User: The target is glucose 1-dehydrogenase from Pseudomonadota: MADLFDLSGRHVLVTGASSGLGRHFAGTLARAGARLSLCARRADALAETVARIAEAGGQAHAVVMDVTDAASIERALDAAETRFGPVQVLVNNAGVTATKPALDLTEADWDGVLDTNLKGVWLVAQAAGQRMVRHGTGGSIVNIASILGLRVTGGLAPYAASKAGVVQLTKSLALEWARHRIRVNALAPGYIKTELNDAFFESEAGKALIKRVPQRRLGEAAELDGPLLLLASDAGAYMTGSVVAVDGGHLVSGL

The starting nanobody is: QVQLQESGGGLEQAGDSLRLSCAASGLIFSREYMGWFRQAPGKEREFVAYINSNGDITYYTNSVKGRFTISRDNAKNTVYLQMNSLKPEDTAVYYCARIPVLGRPVPRGQQEYWGQGTQVTVSS

Predicted structure:
């Protein structure tokens, strides 16, 4: 029973690990016993996170990866395998936003979001999945979606489109890869307090947004820990193709 | 209660061969993925090779591919690493380990276990 959420000795790779939720997830996964390959475009951006994990007795290393570049992804998976062997869990967390009215979006704004948030998730999942098949280990892929993949708000059209794409991609890959013992699920956070959004949520617009959350507060990053570990570990052994909302009820709030 | 004991290390010249063994006890060996890691002086421990439970799937890090062969004998609860065409950069302490995988539960307190290691030194 106590070992259901345990990741001891399992190799977990996290994209977008240099800040925000990715950095938080790295800590959570390390405390569960995982060996971590932490990916970002610049390895130096990961130095503090790697050091904190090592100080706490965990194992992590920094890996350069650009999720929009297939050759970079292959090099990163090679480096990860050189350090810890086969990757058994992928947390697809890398993502960007472009907050702009739809009528003002440029093609570059659109491509920047879609190339990272959707194509990048596909490219990393495919590369990791191909290796999981070759290794015969099975695996778990956790795509970090958003409740904005399931409902919408103004000013975030390419982001919402990308996250809706991640939701469907999750289901499609889950269907196809079940025969390979690869589970593919999505975590769909609502509005989670981070150091990157404090100023917005102190504003009147931010306070108004919080009032629309049924639980009447932002989530804390730590409140994603249980759902993440459920999907990543054997605790989720019969879950594939699932989209798990963690949003204080925001997704189902009244119109 | 899990015990992994590596043996077969030694001093070799570049180009020579060496075979490492790892005897395992305290686990159901035929169910386990097994692997080799190594740690060179001043470096982090790194992955070398693994073999699945029945031996029909193997994998090697790029620096040893084509030169090293991992194998197992489930009747003797033993995993082997045949190291051919040794290079000075292969100098390290070699550790045998169980490779835990999803869907293969590990008894509490046995999630990660290493042997004491065996020294391999390759001179030019």
């Amino acid at each position: 029973m106590a070992d259901l959420f345990d990741l001891s000795g399992r190799h977990v790779l996290v994209t977008g690990a240099s800040s925000g939720l990715g950095r938080h997830f790295a800590g959570t996964l390390a405390r569960a016993g995982a060996r971590l390959s932490l990916c970002a475009r610049r390895a130096d951006a990961l130095a503090e996170t790697v050091a904190r994990i090592a100080e706490a007795g965990g194992q992590a290393h920094a890996v350069v990866m650009d999720v929009t570049d297939a050759a970079s992804i292959e090099r990163a998976l090679d480096a990860a395998e050189t350090r810890f062997g086969p990757v058994q869990v992928l947390v697809n967390n890398a993502g960007v936003t472009a907050t702009k009215p739809a009528l003002d979006l440029t093609e570059a704004d659109w491509d920047g979001v879609l190339d990272t948030n959707l194509k990048g998730v596909w490219l990393v999942a495919q590369a990791a999945g191909q290796r999981m098949v070759r290794h015969g280990t099975g695996g778990s892929i956790v795509n970090i979606a958003s409740i904005l993949g399931l409902r919408v708000t103004g000013g975030l059209a390419p982001y919402a489109a990308s996250k809706a794409g991640v939701v469907q991609l999750t289901k499609s890959l889950a269907l196809e890869w079940a025969r390979h013992r690869i589970r593919v699920n999505a975590l769909a956070p609502g509005y989670i307090k981070t150091e990157l959004n404090d100023a917005f949520f102190e504003s009147e617009a931010g306070k108004a947004l919080i009032k629309r959350v049924p639980q009447r507060r932002l989530g804390e990053a730590a409140e994603l820990d249980g759902p993440l570990l459920l999907l990543a570990s054997d605790a989720g052994a019969y879950m594939t193709g699932s989209v798990v909302a963690v949003d204080g009820g925001h997704l189902v709030s009244g119109l | 209660q899990v015990q992994l004991q590596e043996s077969g290390g030694g001093l070799e010249q570049a180009g020579d061969s060496l075979r490492l063994s790892c005897a395992a006890s305290g686990l159901i060996f035929s169910r386990e993925y097994m692997g080799w890691f190594r740690q060179a002086p001043g470096k982090e421990r790194e992955f070398v090779a693994y073999i699945n439970s029945n031996g029909d799937i193997t994998y090697y890090t790029n620096s040893v591919k084509g030169r090293f062969t991992i194998s197992r004998d489930n009747a003797k609860n033993t995993v082997y690493l045949q190291m051919n065409s040794l290079k000075p950069e292969d100098t390290a302490v070699y550790y045998c380990a169980r490779i835990p995988v999803l869907g293969r539960p590990v008894p509490r307190g046995q999630q990660e276990y290493w042997g004491q290691g065996t020294q391999v030194t390759v001179s030019s």

How does it sit?

Model: Numbering runs sequentially along each chain, not by an antibody scheme. The binder's framework, through Glu44, Arg45 and Phe47, lies against target Thr82 to Pro86. Binder Tyr33, Tyr50, Ile57 and Tyr59 gather around target His135 to Thr137. CDR3 reaches target Arg10, Gln88 and Asp234, and its Glu112 forms a salt bridge with target Arg35. All structures and outcomes here are computed predictions, with nothing measured in a lab.

User: What does Y50F+L102P+R104K+R108L do?

Model: Predicted affinity falls sharply, and no reliable pose emerges. Phenylalanine lacks the hydroxyl with which binder Tyr50 hydrogen-bonds to target His135. Proline restricts the backbone where binder Leu102 bonds to target Gln88. Either could matter, but the four substitutions cannot be separated.

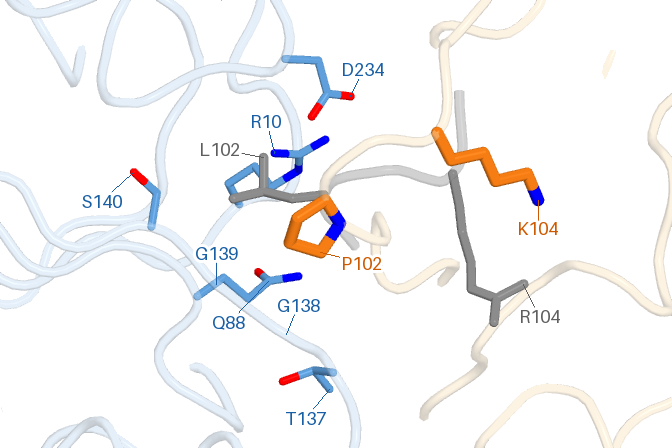
L102P and R104K near target Arg10, Gln88 and Asp234, with old side chains gray, new ones orange and target residues blue. The close-ups each come from a single predicted structure, whose polar contacts are dashed; a bond that most other predictions lack is treated as absent in the text.

User: And Y33W+Y59L+P100Q?

Model: This candidate ranks far lower, also without a trustworthy pose. At the start, binder Tyr33 bonds to the backbone of target Gly136, Tyr59 bonds to target Glu81, and Pro100 rests on target Gly9. Extra bulk at 33 or a looser loop at 100 might disturb that fit.

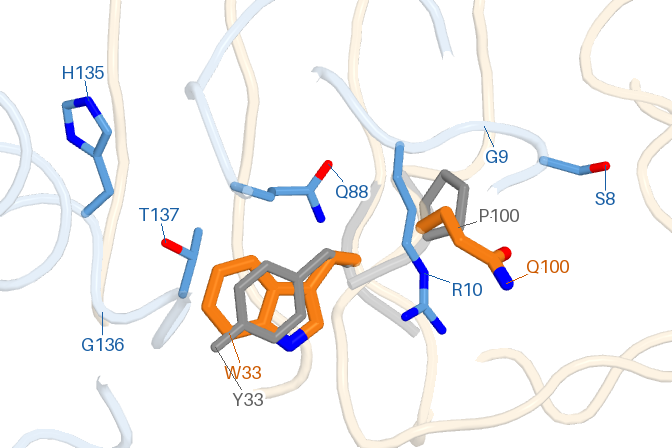
P100Q and Y33W beside target Gly9, Gln88, Gly136 and Thr137.

User: How about I57V+L102E+G103N+V106L?

Model: Predicted binding is much weaker. Binder Glu102 gains a salt bridge to target Arg183, but gives up leucine's packing on target Arg10 and brings negative charge near target Asp234, which is probably unfavorable. Binder Asn103 loses glycine's backbone bond to that aspartate, and the shorter Val57 no longer rests on target His135.

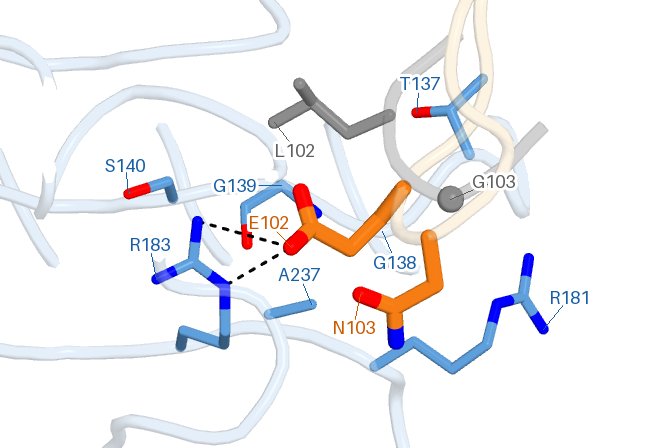
L102E and G103N with target Thr137, Gly139, Arg181 and Arg183.

User: What happens with V101W+R104W?

Model: It ranks far lower, and the model cannot place it with confidence. Binder Val101 fits against target Gln88 and Thr137, while Arg104 only grazes the target. Two large rings may be more than this loop can accommodate.

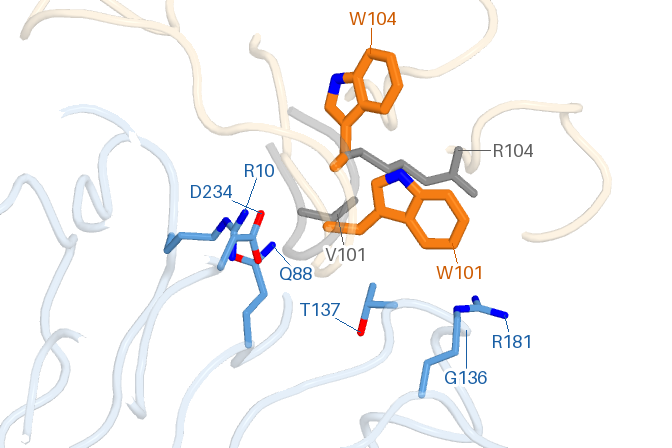
V101W and R104W near target Arg10, Gln88, Thr137 and Asp234.

User: And V101S+G103R+Q111R+E112D?

Model: Predicted affinity drops steeply. Binder Ser101 loses valine's packing, and Arg103 trades the backbone bond to target Asp234 for a like-charge encounter with target Arg181. Binder Arg111 gains a salt bridge to target Asp6, but Asp112 loses the one to target Arg35, perhaps because it is too short.

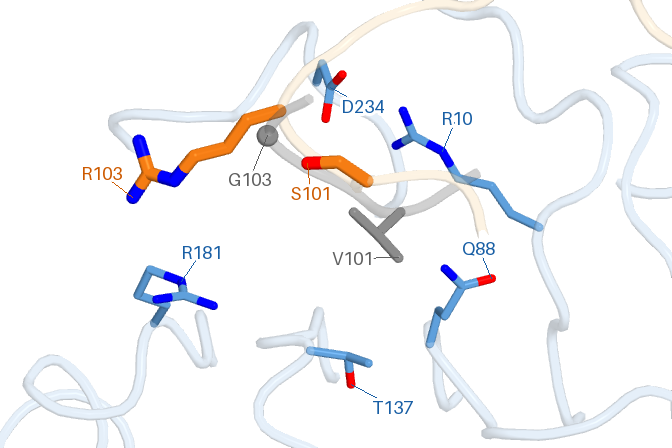
V101S and G103R with target Arg10, Gln88, Arg181 and Asp234.

User: What about Y33H+I57N+V101S+E112W?

Model: It ranks lower. Binder Asn57 adds a bond to the backbone of target Arg134, but His33 only brushes target Gly136 and Thr137. Binder Ser101 again sheds its packing, and Trp112 cannot pair with target Arg35. The losses seem to outweigh the new bond.

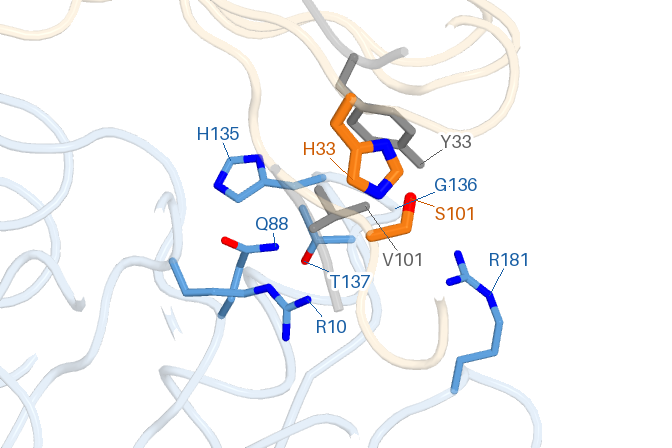
V101S and Y33H beside target Gln88, Gly136 and Thr137.

User: How does Y33H+Y59F fare?

Model: Predicted binding is stronger, and this becomes the running best. Binder His33 still packs on target Thr137, and Phe59 on target Glu81 and His135. Both lose a hydrogen bond, as does binder Tyr50, which gains packing on target Thr137. The contacts don't readily explain the improvement.

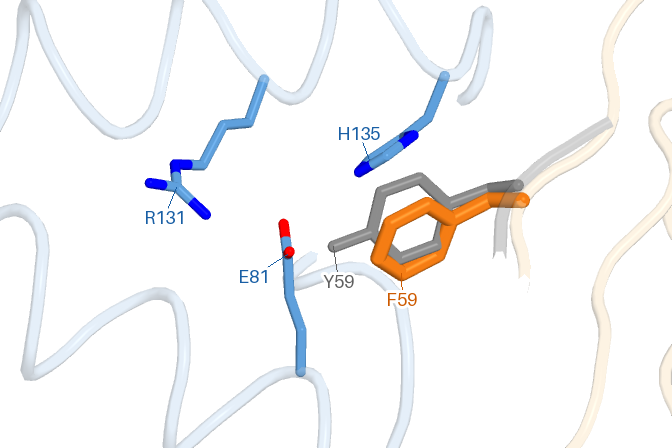
Y59F with target Glu81, Arg131 and His135.

User: From there, what does H33Y+F59Y+V101L+L102T do?

Model: It ranks far below the running best. The restored tyrosines recover their hydrogen bonds, and binder Leu101 packs on target Thr137. Binder Thr102 bonds to the backbone of target Thr137 and Gly139 but loses leucine's packing on target Arg10. A short polar side chain may fill this site poorly, though it is not tested alone.

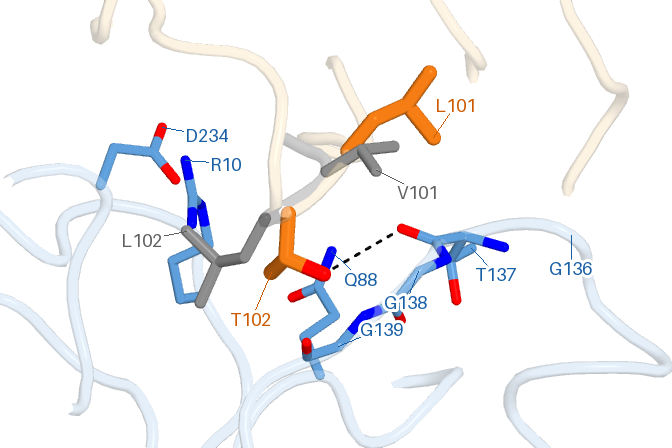
L102T and V101L near target Arg10, Thr137 and Gly139.

User: And H33F+I57R+V106P+E112Q?

Model: Predicted affinity falls a long way. Binder Phe33 packs on target Gly136 and Thr137, while Arg57 exchanges packing on target His135 for a bond to the backbone of target Val133. Binder residue 106 stays out of steady contact. Neutral Gln112 forfeits the salt bridge to target Arg35, a plausible contributor.

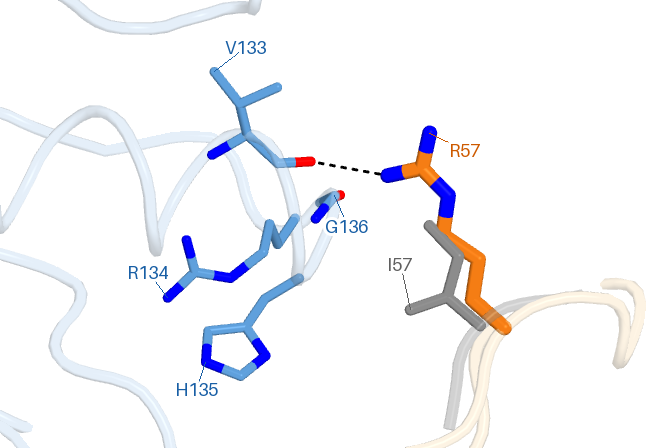
I57R beside target Val133, Arg134 and His135.

User: What comes of N52G+A97L+I99L+V106Y?

Model: The candidate ranks much lower. These binder positions touch the target lightly at most, before or after, so their own contacts explain little. Binder Trp114 does lose its packing on target Arg35, which may point to an indirect change in how CDR3 sits.

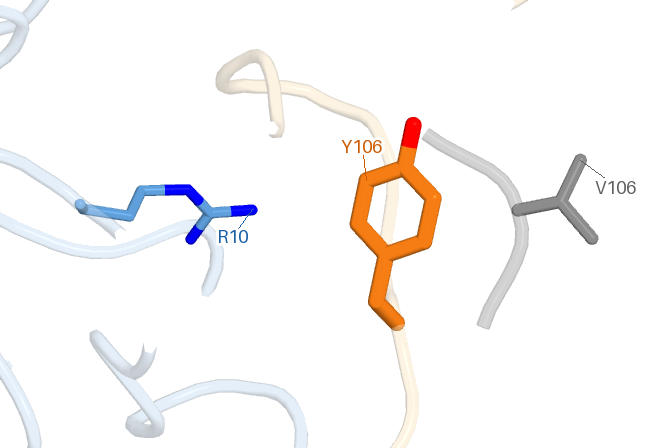
V106Y near target Arg10, with the old binder superimposed on the new pose.

User: How about H33Y+F59Y+Q111E+E112Q?

Model: Predicted binding is far weaker, although both tyrosines regain hydrogen bonds. Binder Glu111 puts negative charge close to target Asp3, and Gln112 again loses the link to target Arg35. Moving the acid one position along likely swaps an attraction for a repulsion.

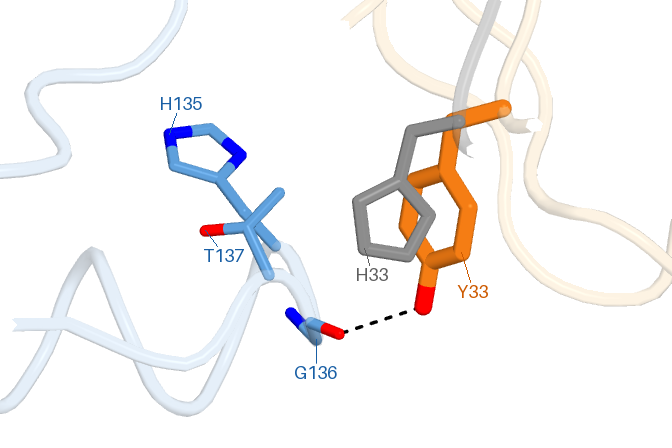
H33Y with target His135, Gly136 and Thr137.

User: And F59W+L102M+Q110M+Q111Y?

Model: It ranks far lower. Yet binder Trp59 bonds to target Glu81, Met102 packs widely around target Arg10 and Gln88, and Tyr111 rests on target Asp6 and Ser8. Met110 makes no lasting contact. Elsewhere, binder Phe47 loses a backbone bond to target Arg83 and Trp114 leaves target Arg35. The larger rings may shift the pose, but the cause is unclear.

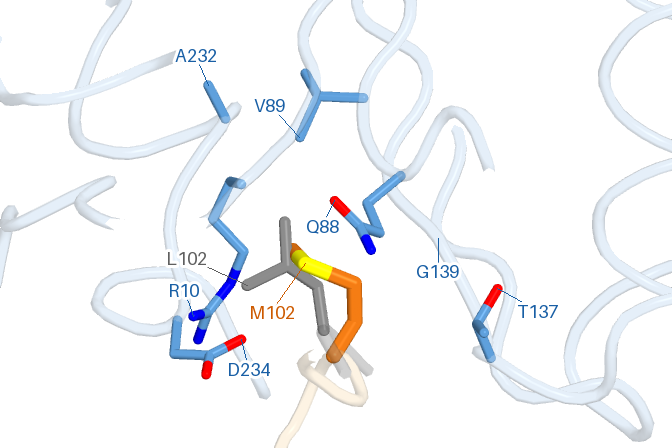
L102M among target Arg10, Gln88, Val89 and Gly139.

User: What does H33Y+I57R+L102M give?

Model: Predicted affinity rises, making this the running best, with Phe59 retained. Binder Tyr33 bonds to the backbone of target His135 and Gly136, and Arg57 both packs on that histidine and bonds to its backbone. Binder Met102 keeps leucine's contacts with target Arg10 and Gly139, adding Gln88, Gly138 and a backbone bond with Thr137. Its long, flexible side chain seems to suit the site. All three substitutions also occur in lower-ranked candidates, so their companions matter.

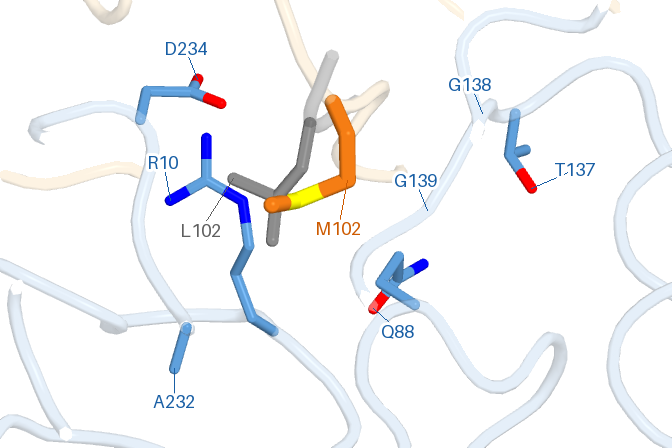
L102M with target Arg10, Gln88, Thr137 and Gly138.

User: What about M102T+V106S?

Model: The ranking falls steeply. Binder Thr102 keeps the backbone bond with target Thr137 but no longer packs on target Arg10 or Gln88, and Ser106 loses valine's faint contacts. Glutamate and threonine at 102 both make that backbone bond in lower-ranked candidates, which suggests side-chain packing is needed too.

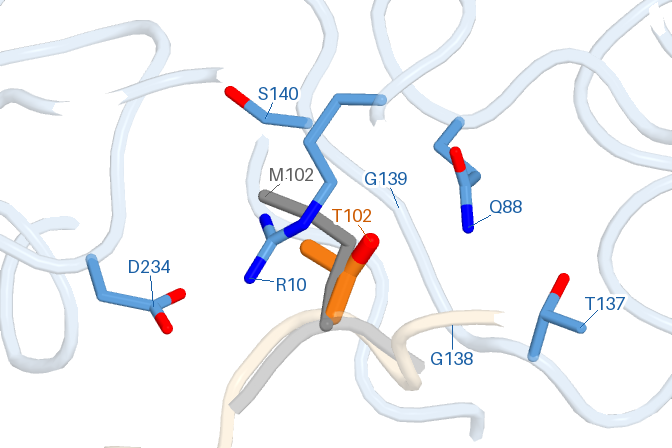
M102T near target Arg10, Gln88, Thr137 and Gly139.

User: And I28T+P105I+G109S+Q111H?

Model: This ranks higher and takes over as the running best. Binder Ile105 packs on target Leu4 and Asp234, where proline had no steady contact. Binder His111 lies against target Asp3, Asp6 and Ser8 and bonds to Asp6, while the unchanged Arg108 now engages both aspartates. Binder Thr28 and Ser109 make no steady contact. A closer grip on the target's N-terminal stretch is a likely explanation, though no substitution is isolated.

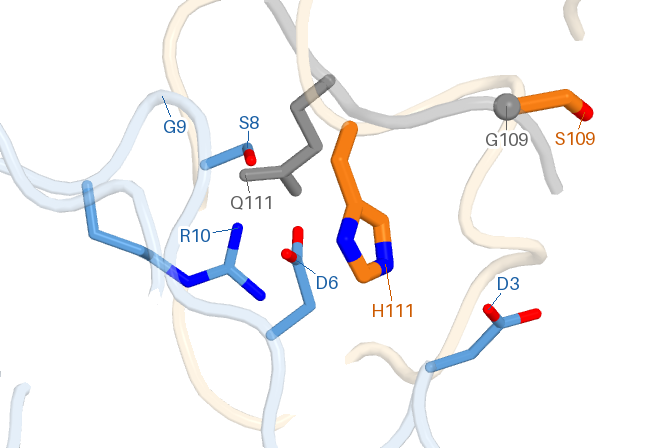
Q111H and G109S with target Asp3, Asp6 and Ser8.

User: Which design is best overall?

Model: That one, which carries I28T+I57R+Y59F+L102M+P105I+G109S+Q111H relative to the start. Its predicted binding is far stronger than the starting design's, and its interface is modelled with confidence.

Its sequence is: QVQLQESGGGLEQAGDSLRLSCAASGLTFSREYMGWFRQAPGKEREFVAYINSNGDRTFYTNSVKGRFTISRDNAKNTVYLQMNSLKPEDTAVYYCARIPVMGRIVPRSQHEYWGQGTQVTVSS

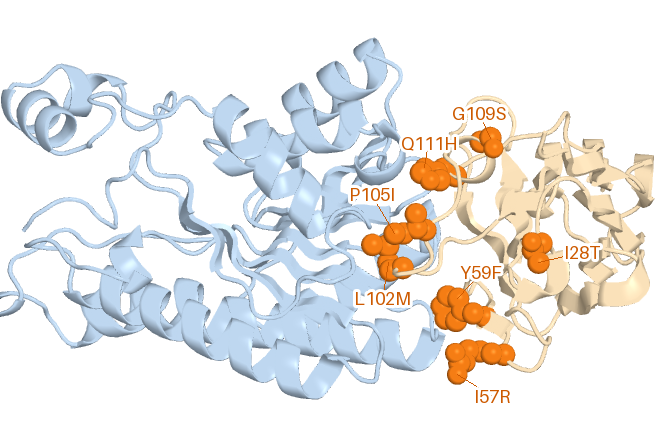
The whole final complex, with the target pale blue, the binder pale orange and side chains that differ from the start as orange spheres.

User: What does this target want from a binder?

Model: The predictions favor keeping binder Glu44, Arg45 and Phe47 against target Thr82 to Pro86. Around target His135, they favor aromatic rings at binder positions 33, 50 and 59, with tyrosine at the first two and phenylalanine at the third, plus Arg57 to reach the target backbone.

In CDR3, they favor compact Pro100 and Val101, a long nonpolar residue such as methionine at 102 to pack on target Arg10 and Gln88, and Gly103 beside target Asp234. Binder Ile105 covers target Leu4, while Arg108 and His111 complement target Asp3 and Asp6. Binder Glu112 is worth keeping for target Arg35, since every candidate that replaces it ranks lower.

They disfavor proline, threonine or glutamate at binder position 102, larger side chains at 103, an acid at 111, and tryptophan at 33, 59, 101 or 104. Every substitution comes in a group, so these preferences are inferences, and extra contacts alone do not guarantee stronger predicted binding.